The surface the binder covers is mostly helical and largely greasy. It runs along the target's R37 to I42, takes in Y80, K84, W86 and C87, continues through A92 to I97, and ends on the stretch from K114 to W124. Polar backbone groups lie exposed among the oily side chains. The target is a death domain-containing protein from Elapidae, the cobra family.

Target sequence: MALIPCCFPGSPVSSLPETVVLMDKAPLPSRSLQQGRNLYTIINAVPVRRWKEFVRGLGLQDGEIELVELEHSQFREQQYEMLKRWCQQRGASLAAILDNLEAMQLGGCAQELKEKLQNLLLRWG

The binder is a 65-residue minibinder. Its first helix supplies most of the contacts, and its second helix adds a few near the target's L121 and W124.

Starting design: GEAAAGLSEEEQKEILAWLDENLIEMMRADFGADDPDYQREFARRLKAIKERLLRRKLKKKKKKK

Predicted starting complex, target first:
Amino acid sequence: MALIPCCFPGSPVSSLPETVVLMDKAPLPSRSLQQGRNLYTIINAVPVRRWKEFVRGLGLQDGEIELVELEHSQFREQQYEMLKRWCQQRGASLAAILDNLEAMQLGGCAQELKEKLQNLLLRWG
Amino acid sequence: GEAAAGLSEEEQKEILAWLDENLIEMMRADFGADDPDYQREFARRLKAIKERLLRRKLKKKKKKK
Repeated sequence: MALIPCCFPGSPVSSLPETVVLMDKAPLPSRSLQQGRNLYTIINAVPVRRWKEFVRGLGLQDGEIELVELEHSQFREQQYEMLKRWCQQRGASLAAILDNLEAMQLGGCAQELKEKLQNLLLRWG
Repeated sequence: GEAAAGLSEEEQKEILAWLDENLIEMMRADFGADDPDYQREFARRLKAIKERLLRRKLKKKKKKK
């Protein structure tokens, strides 16, 4: 629901335009920097044309991939959701991501990803 | 590579090992898991690694090995 002009105004005044912006989407109590920075750091390290190869190499099933594609029309939202689902599986690890990139002959991307994640750690919290 | 944000080579290895053990849990916290205990626990782990790195920098103030 993306209604911006509609809000519970209380009772006495009803003409105030109020952003109904997704205030309930505050995702984490920590709110340190940007939401999803480590996840998008991973996403941005993978060439867009090889994204499905990447997530299949991580172990996502084709049915899961197809479900995410049906649920989200924008590719970046699809990437986010696919990686999120994989992260919730047993065995998910940084090593699995890096090994998969190496198996795809993307060792340069793997090295760059390592460096970016190290820098992000220092900024978390 | 080696010069990531002024980290020594040993510090880089320690951060990577920590990330290998903890990155997925940190990403779950970023996914908006609404469990406050989970968020608090992960914030504690992050603080602990940052404090450990600080203590190592103080010990290595004279020289790196």

All structures and binding effects here are computed estimates, and only experiments could confirm them. Each mutant below is compared with the working design, the best one so far.

### I24W

Which is predicted to bind the target more tightly, the I24W mutant or the working design? The working design, so I24 stays. This helix 1 isoleucine touches the target's W86, C87, A92 and S93. With tryptophan the model finds no placement it trusts, so the new contacts are unknown. The larger ring may simply be too big for the space.

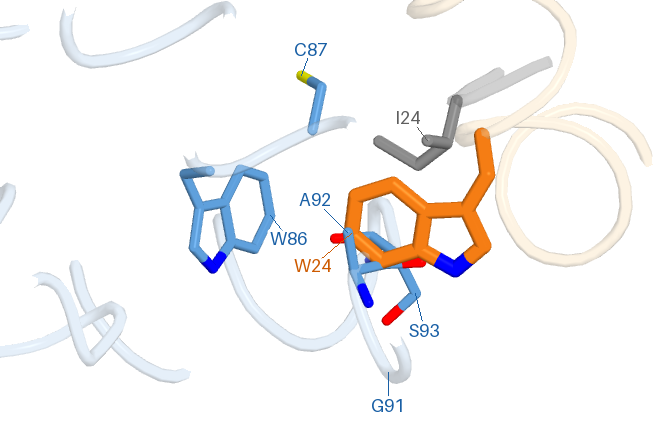
I24W laid onto the earlier design's pose, with the old side chain in gray, the new one in orange and the target's W86, C87, G91, A92 and S93 in blue. The close-ups each come from a single predicted structure, whose polar contacts are dashed; some don't hold up in repeat predictions, and the text doesn't count them.

### I24Q, M26R and I49V

Would making these three changes together be expected to raise or lower predicted binding? The prediction is that they lower it, and the working design stands. I24 sits among W86, C87, A92 and S93, M26 rests against W124, and I49 on helix 2 only grazes L121. Again the binder's placement is uncertain. Putting polar glutamine and charged arginine against greasy neighbors probably costs something, but the trio can't be separated.

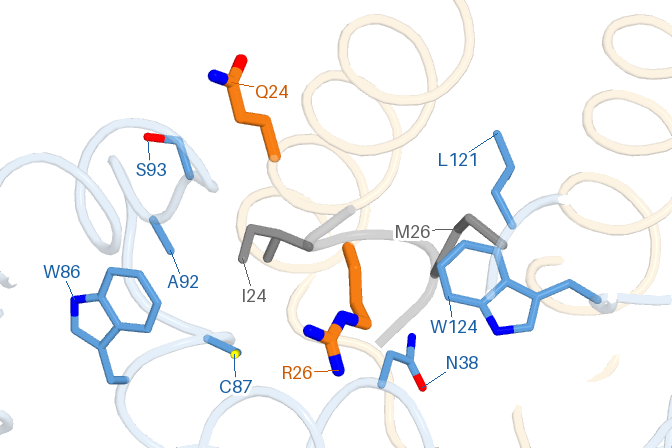
I24Q and M26R laid onto the earlier design's pose, near the target's N38, W86, C87, A92, S93, L121 and W124.

### L19T

Should L19T go into the next round? No; it is predicted to weaken binding, and L19 is kept. In the working design this helix 1 leucine lies against the target's L117. Threonine is smaller and more polar, a likely poor trade beside another leucine, though the mutant's pose is too uncertain to show what replaces the contact.

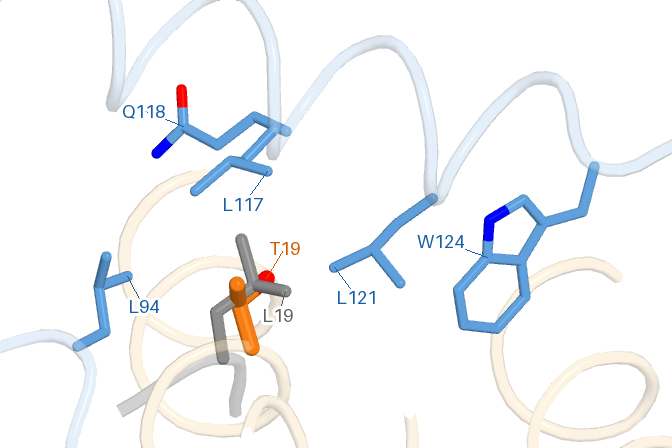
L19T, with the target's L94, L117, Q118, L121 and W124.

### L16M, L23D and A33S

Stronger or weaker: which word suits the predicted binding of this triple mutant? Weaker, so none of the changes is carried forward. L16 touches K114 and Q118, L23 touches N38 and L94, and A33, in a loop, has no steady contact. No reliable pose emerges. The likeliest burden is L23D, which sets a negative charge beside a leucine, but the other two changes aren't cleared.

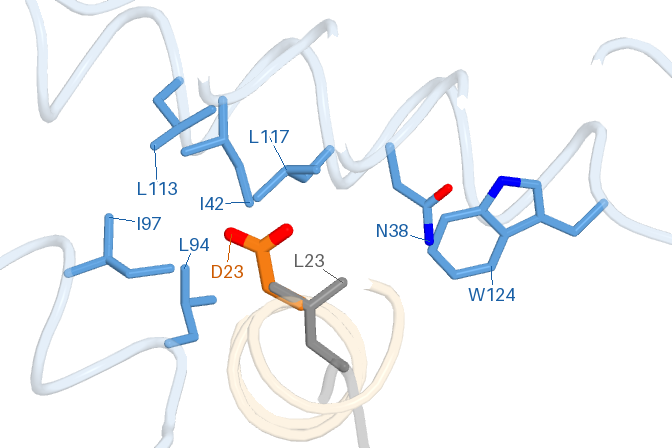
L23D laid onto the earlier design's pose, near the target's N38, I42, L94, I97, L113, L117 and W124.

### M26F

Set M26F beside the working design: which is predicted to bind more tightly? The M26F mutant, and it becomes the working design. The contacts don't explain why. M26 touched W124, while F26 shows no steady contact of its own. Nearby, F31 gains Q88, but I24 loses W86 and M27 loses C87.

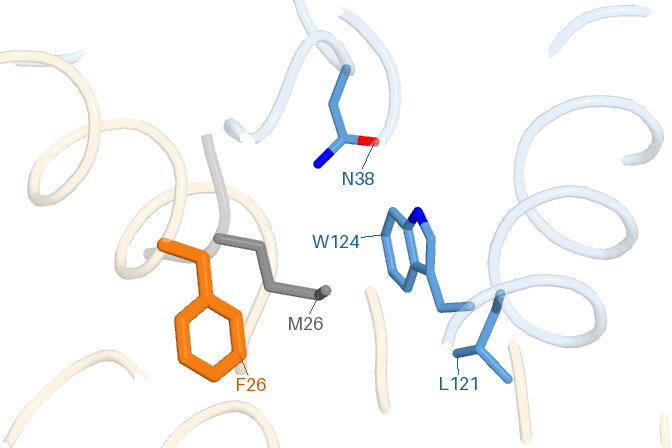
M26F, with the target's N38, L121 and W124.

### L23F, A29L and F31Y

Would these three changes, made together, be expected to raise or lower predicted binding? The prediction is that they raise it by a large margin, and all three join the working design. L23 had touched N38, L94 and L117; F23 instead meets I42, S93, L94 and I97. L29 reaches W124, where A29 touched nothing steadily. Y31 keeps L39, K84 and Q88 but loses C87. F26 now touches N38 and L120, and its backbone hydrogen-bonds to N38. More greasy surface probably helps, though no single change can claim the gain.

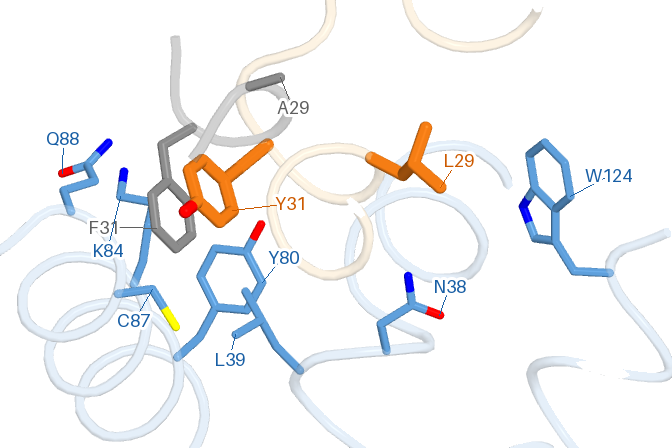
F31Y and A29L, with the target's N38, L39, Y80, K84, C87, Q88 and W124.

### D20N, F26M and L46S

Should this trio be taken forward? No; it is predicted to bind far more weakly, so the working design is unchanged. N20 keeps D20's side-chain hydrogen bond to the backbone of A95. M26 holds on to N38 but loses L120, L121, W124 and the backbone hydrogen bond. On helix 2, L46 touched L121 and W124, while S46 scarcely meets L121. Lost greasy contact at 26 and 46 is the likelier cause, but the two changes can't be told apart.

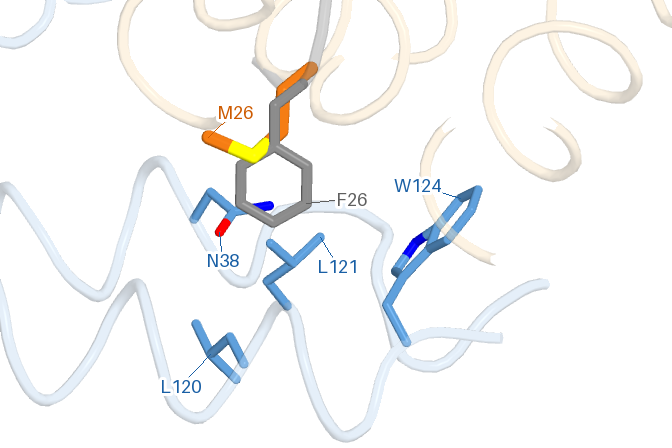
F26M, with the target's N38, L120, L121 and W124.

### D20N, I24A and D37E

Is this mutant's predicted binding stronger or weaker? Neither; it is about equal, and the working design stays as it is. N20 still bonds to the target's backbone, at L94 and A95. A24 gives up C87 and A92, while F23 picks up W86 and C87, which may make up for the loss. Position 37 has no steady contact before or after.

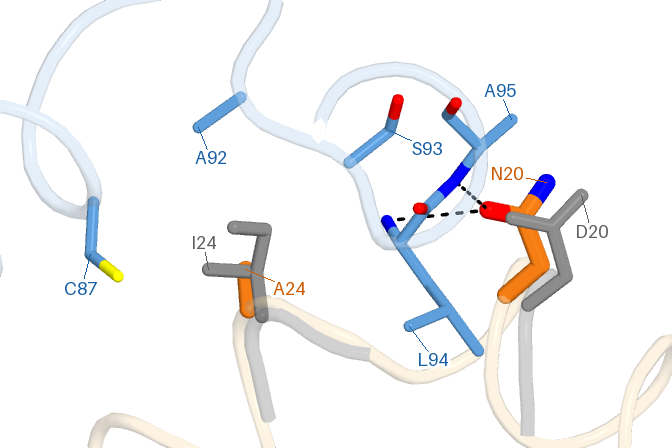
D20N and I24A, with the target's C87, A92, S93, L94 and A95.

### I15V, D20N and A33P

Compare this triple mutant with the working design: which is predicted to bind more tightly? The mutant, so all three changes are carried forward. The contacts offer no clear reason. V15 keeps I15's touch on Q118, N20 exchanges the bond to A95 for contact with L94, and P33 touches the target no more than A33 did. Y31, itself unchanged, regains C87.

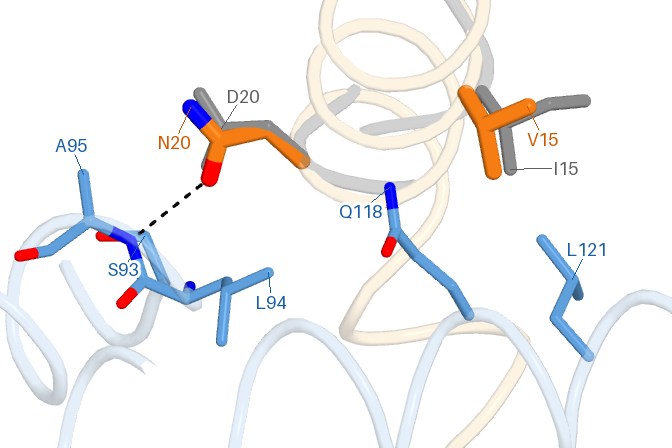
I15V and D20N, with the target's S93, L94, A95, Q118 and L121.

### L16Y, D30L and A43Y

Are these changes expected to raise or lower predicted binding? The prediction is that they lower it by a lot, so they are dropped. Y16 gains L94 and L98 while keeping K114, and Y43 adds a hydrogen bond to W124. At position 30, however, the side chain of D30 bonds to the backbone of R37, N38 and L39, and leucine's side chain can't hydrogen-bond. That loss may outweigh the gains, though the trio leaves it unproven.

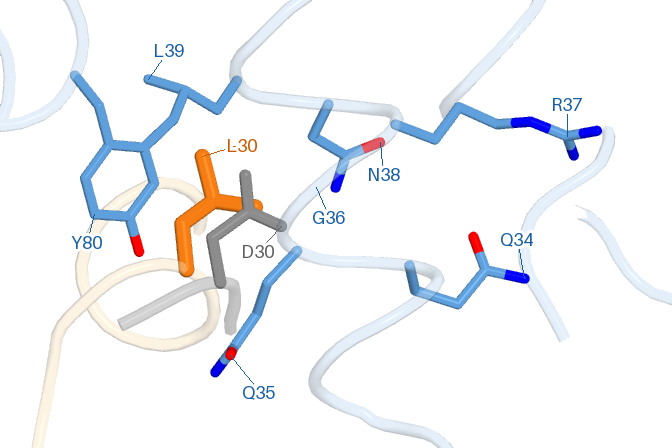
D30L, with the target's Q34, Q35, G36, R37, N38, L39 and Y80.

### G1P, A4F and K13Q

Is this set worth adding to the working design? It is optional; predicted binding is about the same, and the set is not adopted. In the loop before helix 1, A4 touches N119, while F4 reaches E115 and Q118 instead. Positions 1 and 13 have no steady contact in either version. The extra ring seems to find little to gain here.

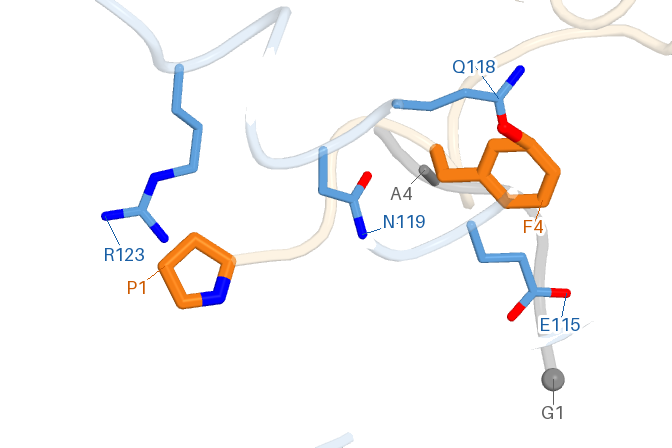
A4F and G1P, with the target's E115, Q118, N119 and R123.

### N20I, Y31W and F42M

Stronger or weaker: how should this mutant's predicted binding be described? Much weaker, so N20, Y31 and F42 remain. N20 touches L94, Y31 sits among L39, K84, C87 and Q88, and F42 on helix 2 meets L121 and W124. The new pose can't be trusted, so the contacts don't show which change does the harm. Tryptophan's bulk at 31 is one suspect.

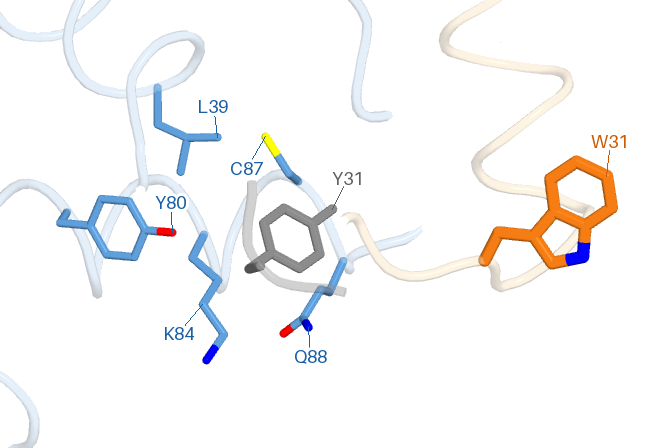
Y31W laid onto the earlier design's pose, near the target's L39, Y80, K84, C87 and Q88.

### Q39R, E41R and A43M

Which is predicted to bind more tightly, this mutant or the working design? Neither; they look equivalent, and the working design is retained. On helix 2, position 39 just brushes W124 and position 41 touches nothing steadily. M43 keeps W124 and adds G125, while F42 loses L121. The small gain and loss may cancel.

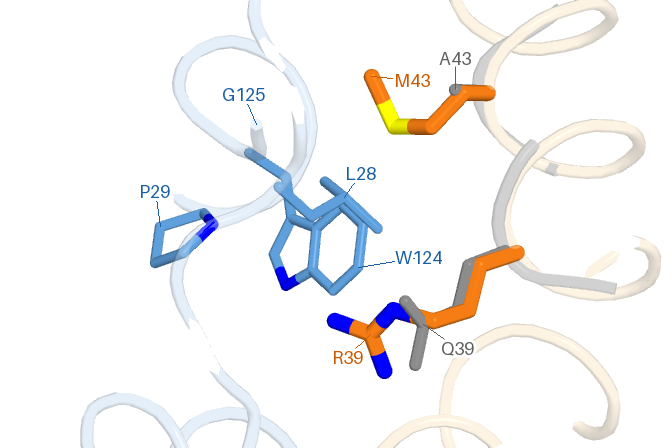
A43M and Q39R, with the old binder laid onto the new pose, near the target's L28, P29, W124 and G125.

### M27H

Would M27H be expected to raise or lower predicted binding? The prediction is that it lowers it sharply, so M27 stays. This helix 1 methionine touches N38, L39, I42 and C87, and H27 keeps only L39. F26 also loses its backbone bond to N38. Histidine is more polar than methionine, which probably suits this largely greasy spot badly.

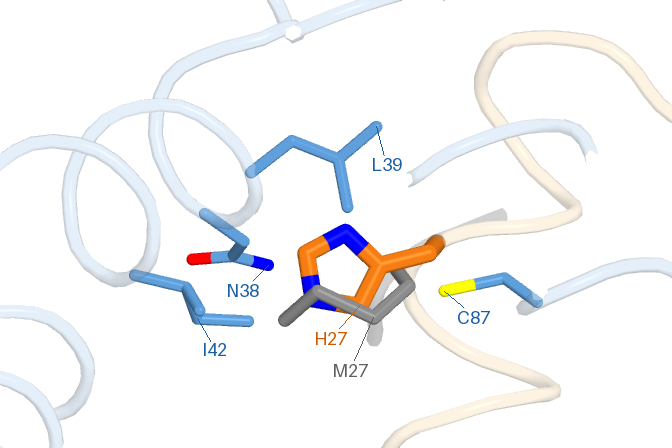
M27H, with the target's N38, L39, I42 and C87.

### A5K, L16V and N20Q

Do these three changes belong in the next round? They are optional; predicted binding hardly moves, and the working design is kept. K5 loses a faint touch on N119. V16 keeps K114 and adds Q118, and Q20 stays against L94 as N20 did. The main contacts survive, which fits the flat result.

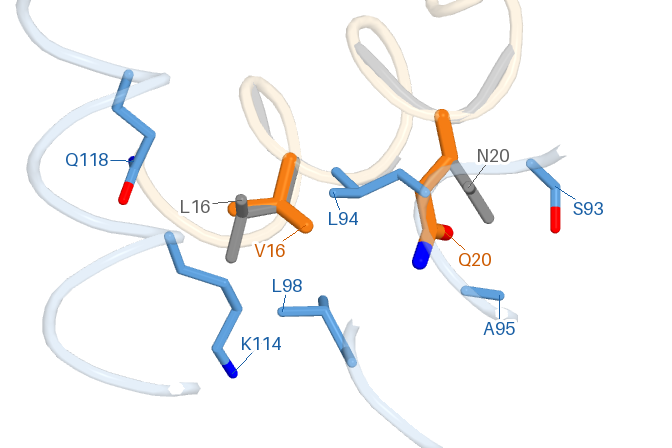
L16V and N20Q, with the target's S93, L94, A95, L98, K114 and Q118.

### F23L, D30Q and Y31F

Pick a word for this mutant's predicted binding: stronger or weaker? Weaker, by a wide margin, and nothing is carried forward. L23 leaves I42, S93 and I97 for N38 and L117, keeping L94. Q30 touches only Q35, losing the bonds to the backbone of R37, N38 and L39. F31 loses C87. Glutamine lacks aspartate's negative charge, which may matter, but the three losses arrive together.

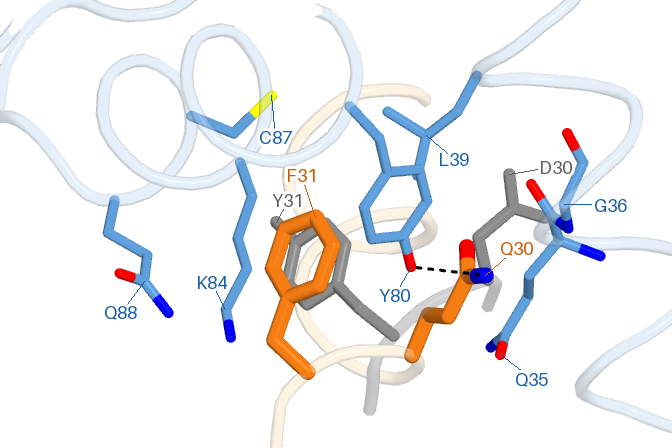
D30Q and Y31F, with the target's Q35, G36, L39, Y80, K84, C87 and Q88.

### L29Y

Put L29Y against the working design: which is predicted to bind more tightly? The working design, by far, so L29 stays. Y29 still touches W124, but around it Y31 loses C87, F42 loses L121 and A43 loses W124. The bulkier ring may disturb its neighbors.

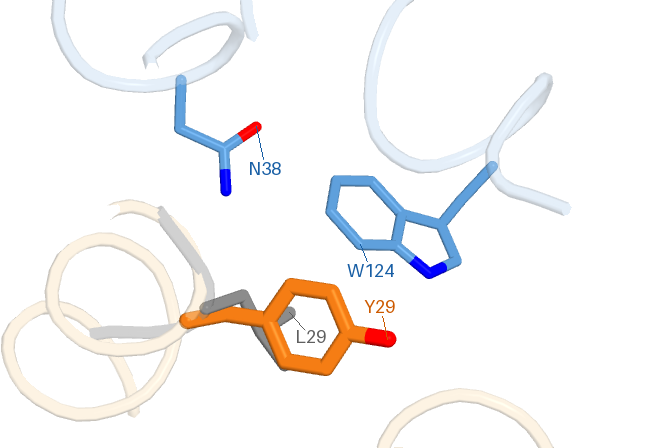
L29Y, with the target's N38 and W124.

### The design that remains

The best design overall carries I15V, D20N, L23F, M26F, A29L, F31Y and A33P, and is predicted to bind far better than the start.

Final design: GEAAAGLSEEEQKEVLAWLNENFIEFMRLDYGPDDPDYQREFARRLKAIKERLLRRKLKKKKKKK

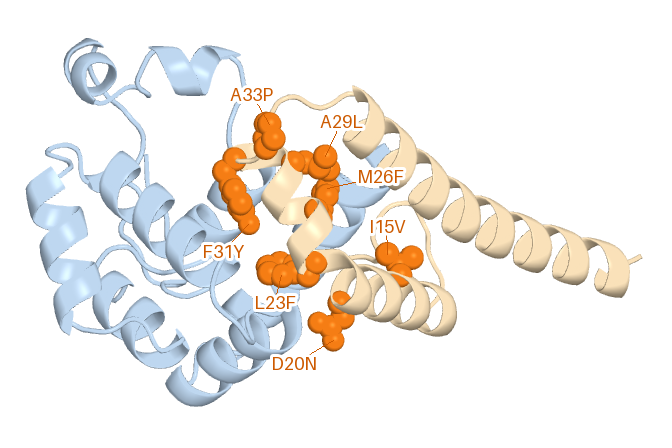
The whole final complex, with the target in pale blue, the binder in pale orange and the side chains that differ from the start as orange spheres.

### What this target wants from a binder

The predictions favor a greasy face on helix 1. Position 19 wants leucine rather than threonine, and 27 wants methionine rather than histidine; both were tested alone. Position 26 favors phenylalanine over methionine, also from a lone change. Position 29 suits leucine, and tyrosine there is predicted to be costly. Phenylalanine at 23 and tyrosine at 31 look best, though every test of them came in a group.

Size has limits. At 24, tryptophan alone is predicted to hurt, while alanine passes within a neutral trio. Charge or added polarity on the greasy face is best avoided, although the evidence at 23 and for arginine at 26 is shared with other changes.

Position 30 is the polar exception. Aspartate there bonds to the backbone of the target's R37, N38 and L39, and both groups of changes that replaced it are predicted to fare far worse. On helix 2, F42 and L46 look worth keeping against L121 and W124, again on grouped evidence.

Elsewhere there is more freedom. Valine at 16 and asparagine or glutamine at 20 appear in mutants predicted to hold steady or improve, and the tested changes at 1, 4, 5, 13, 37, 39 and 41 are predicted to matter little.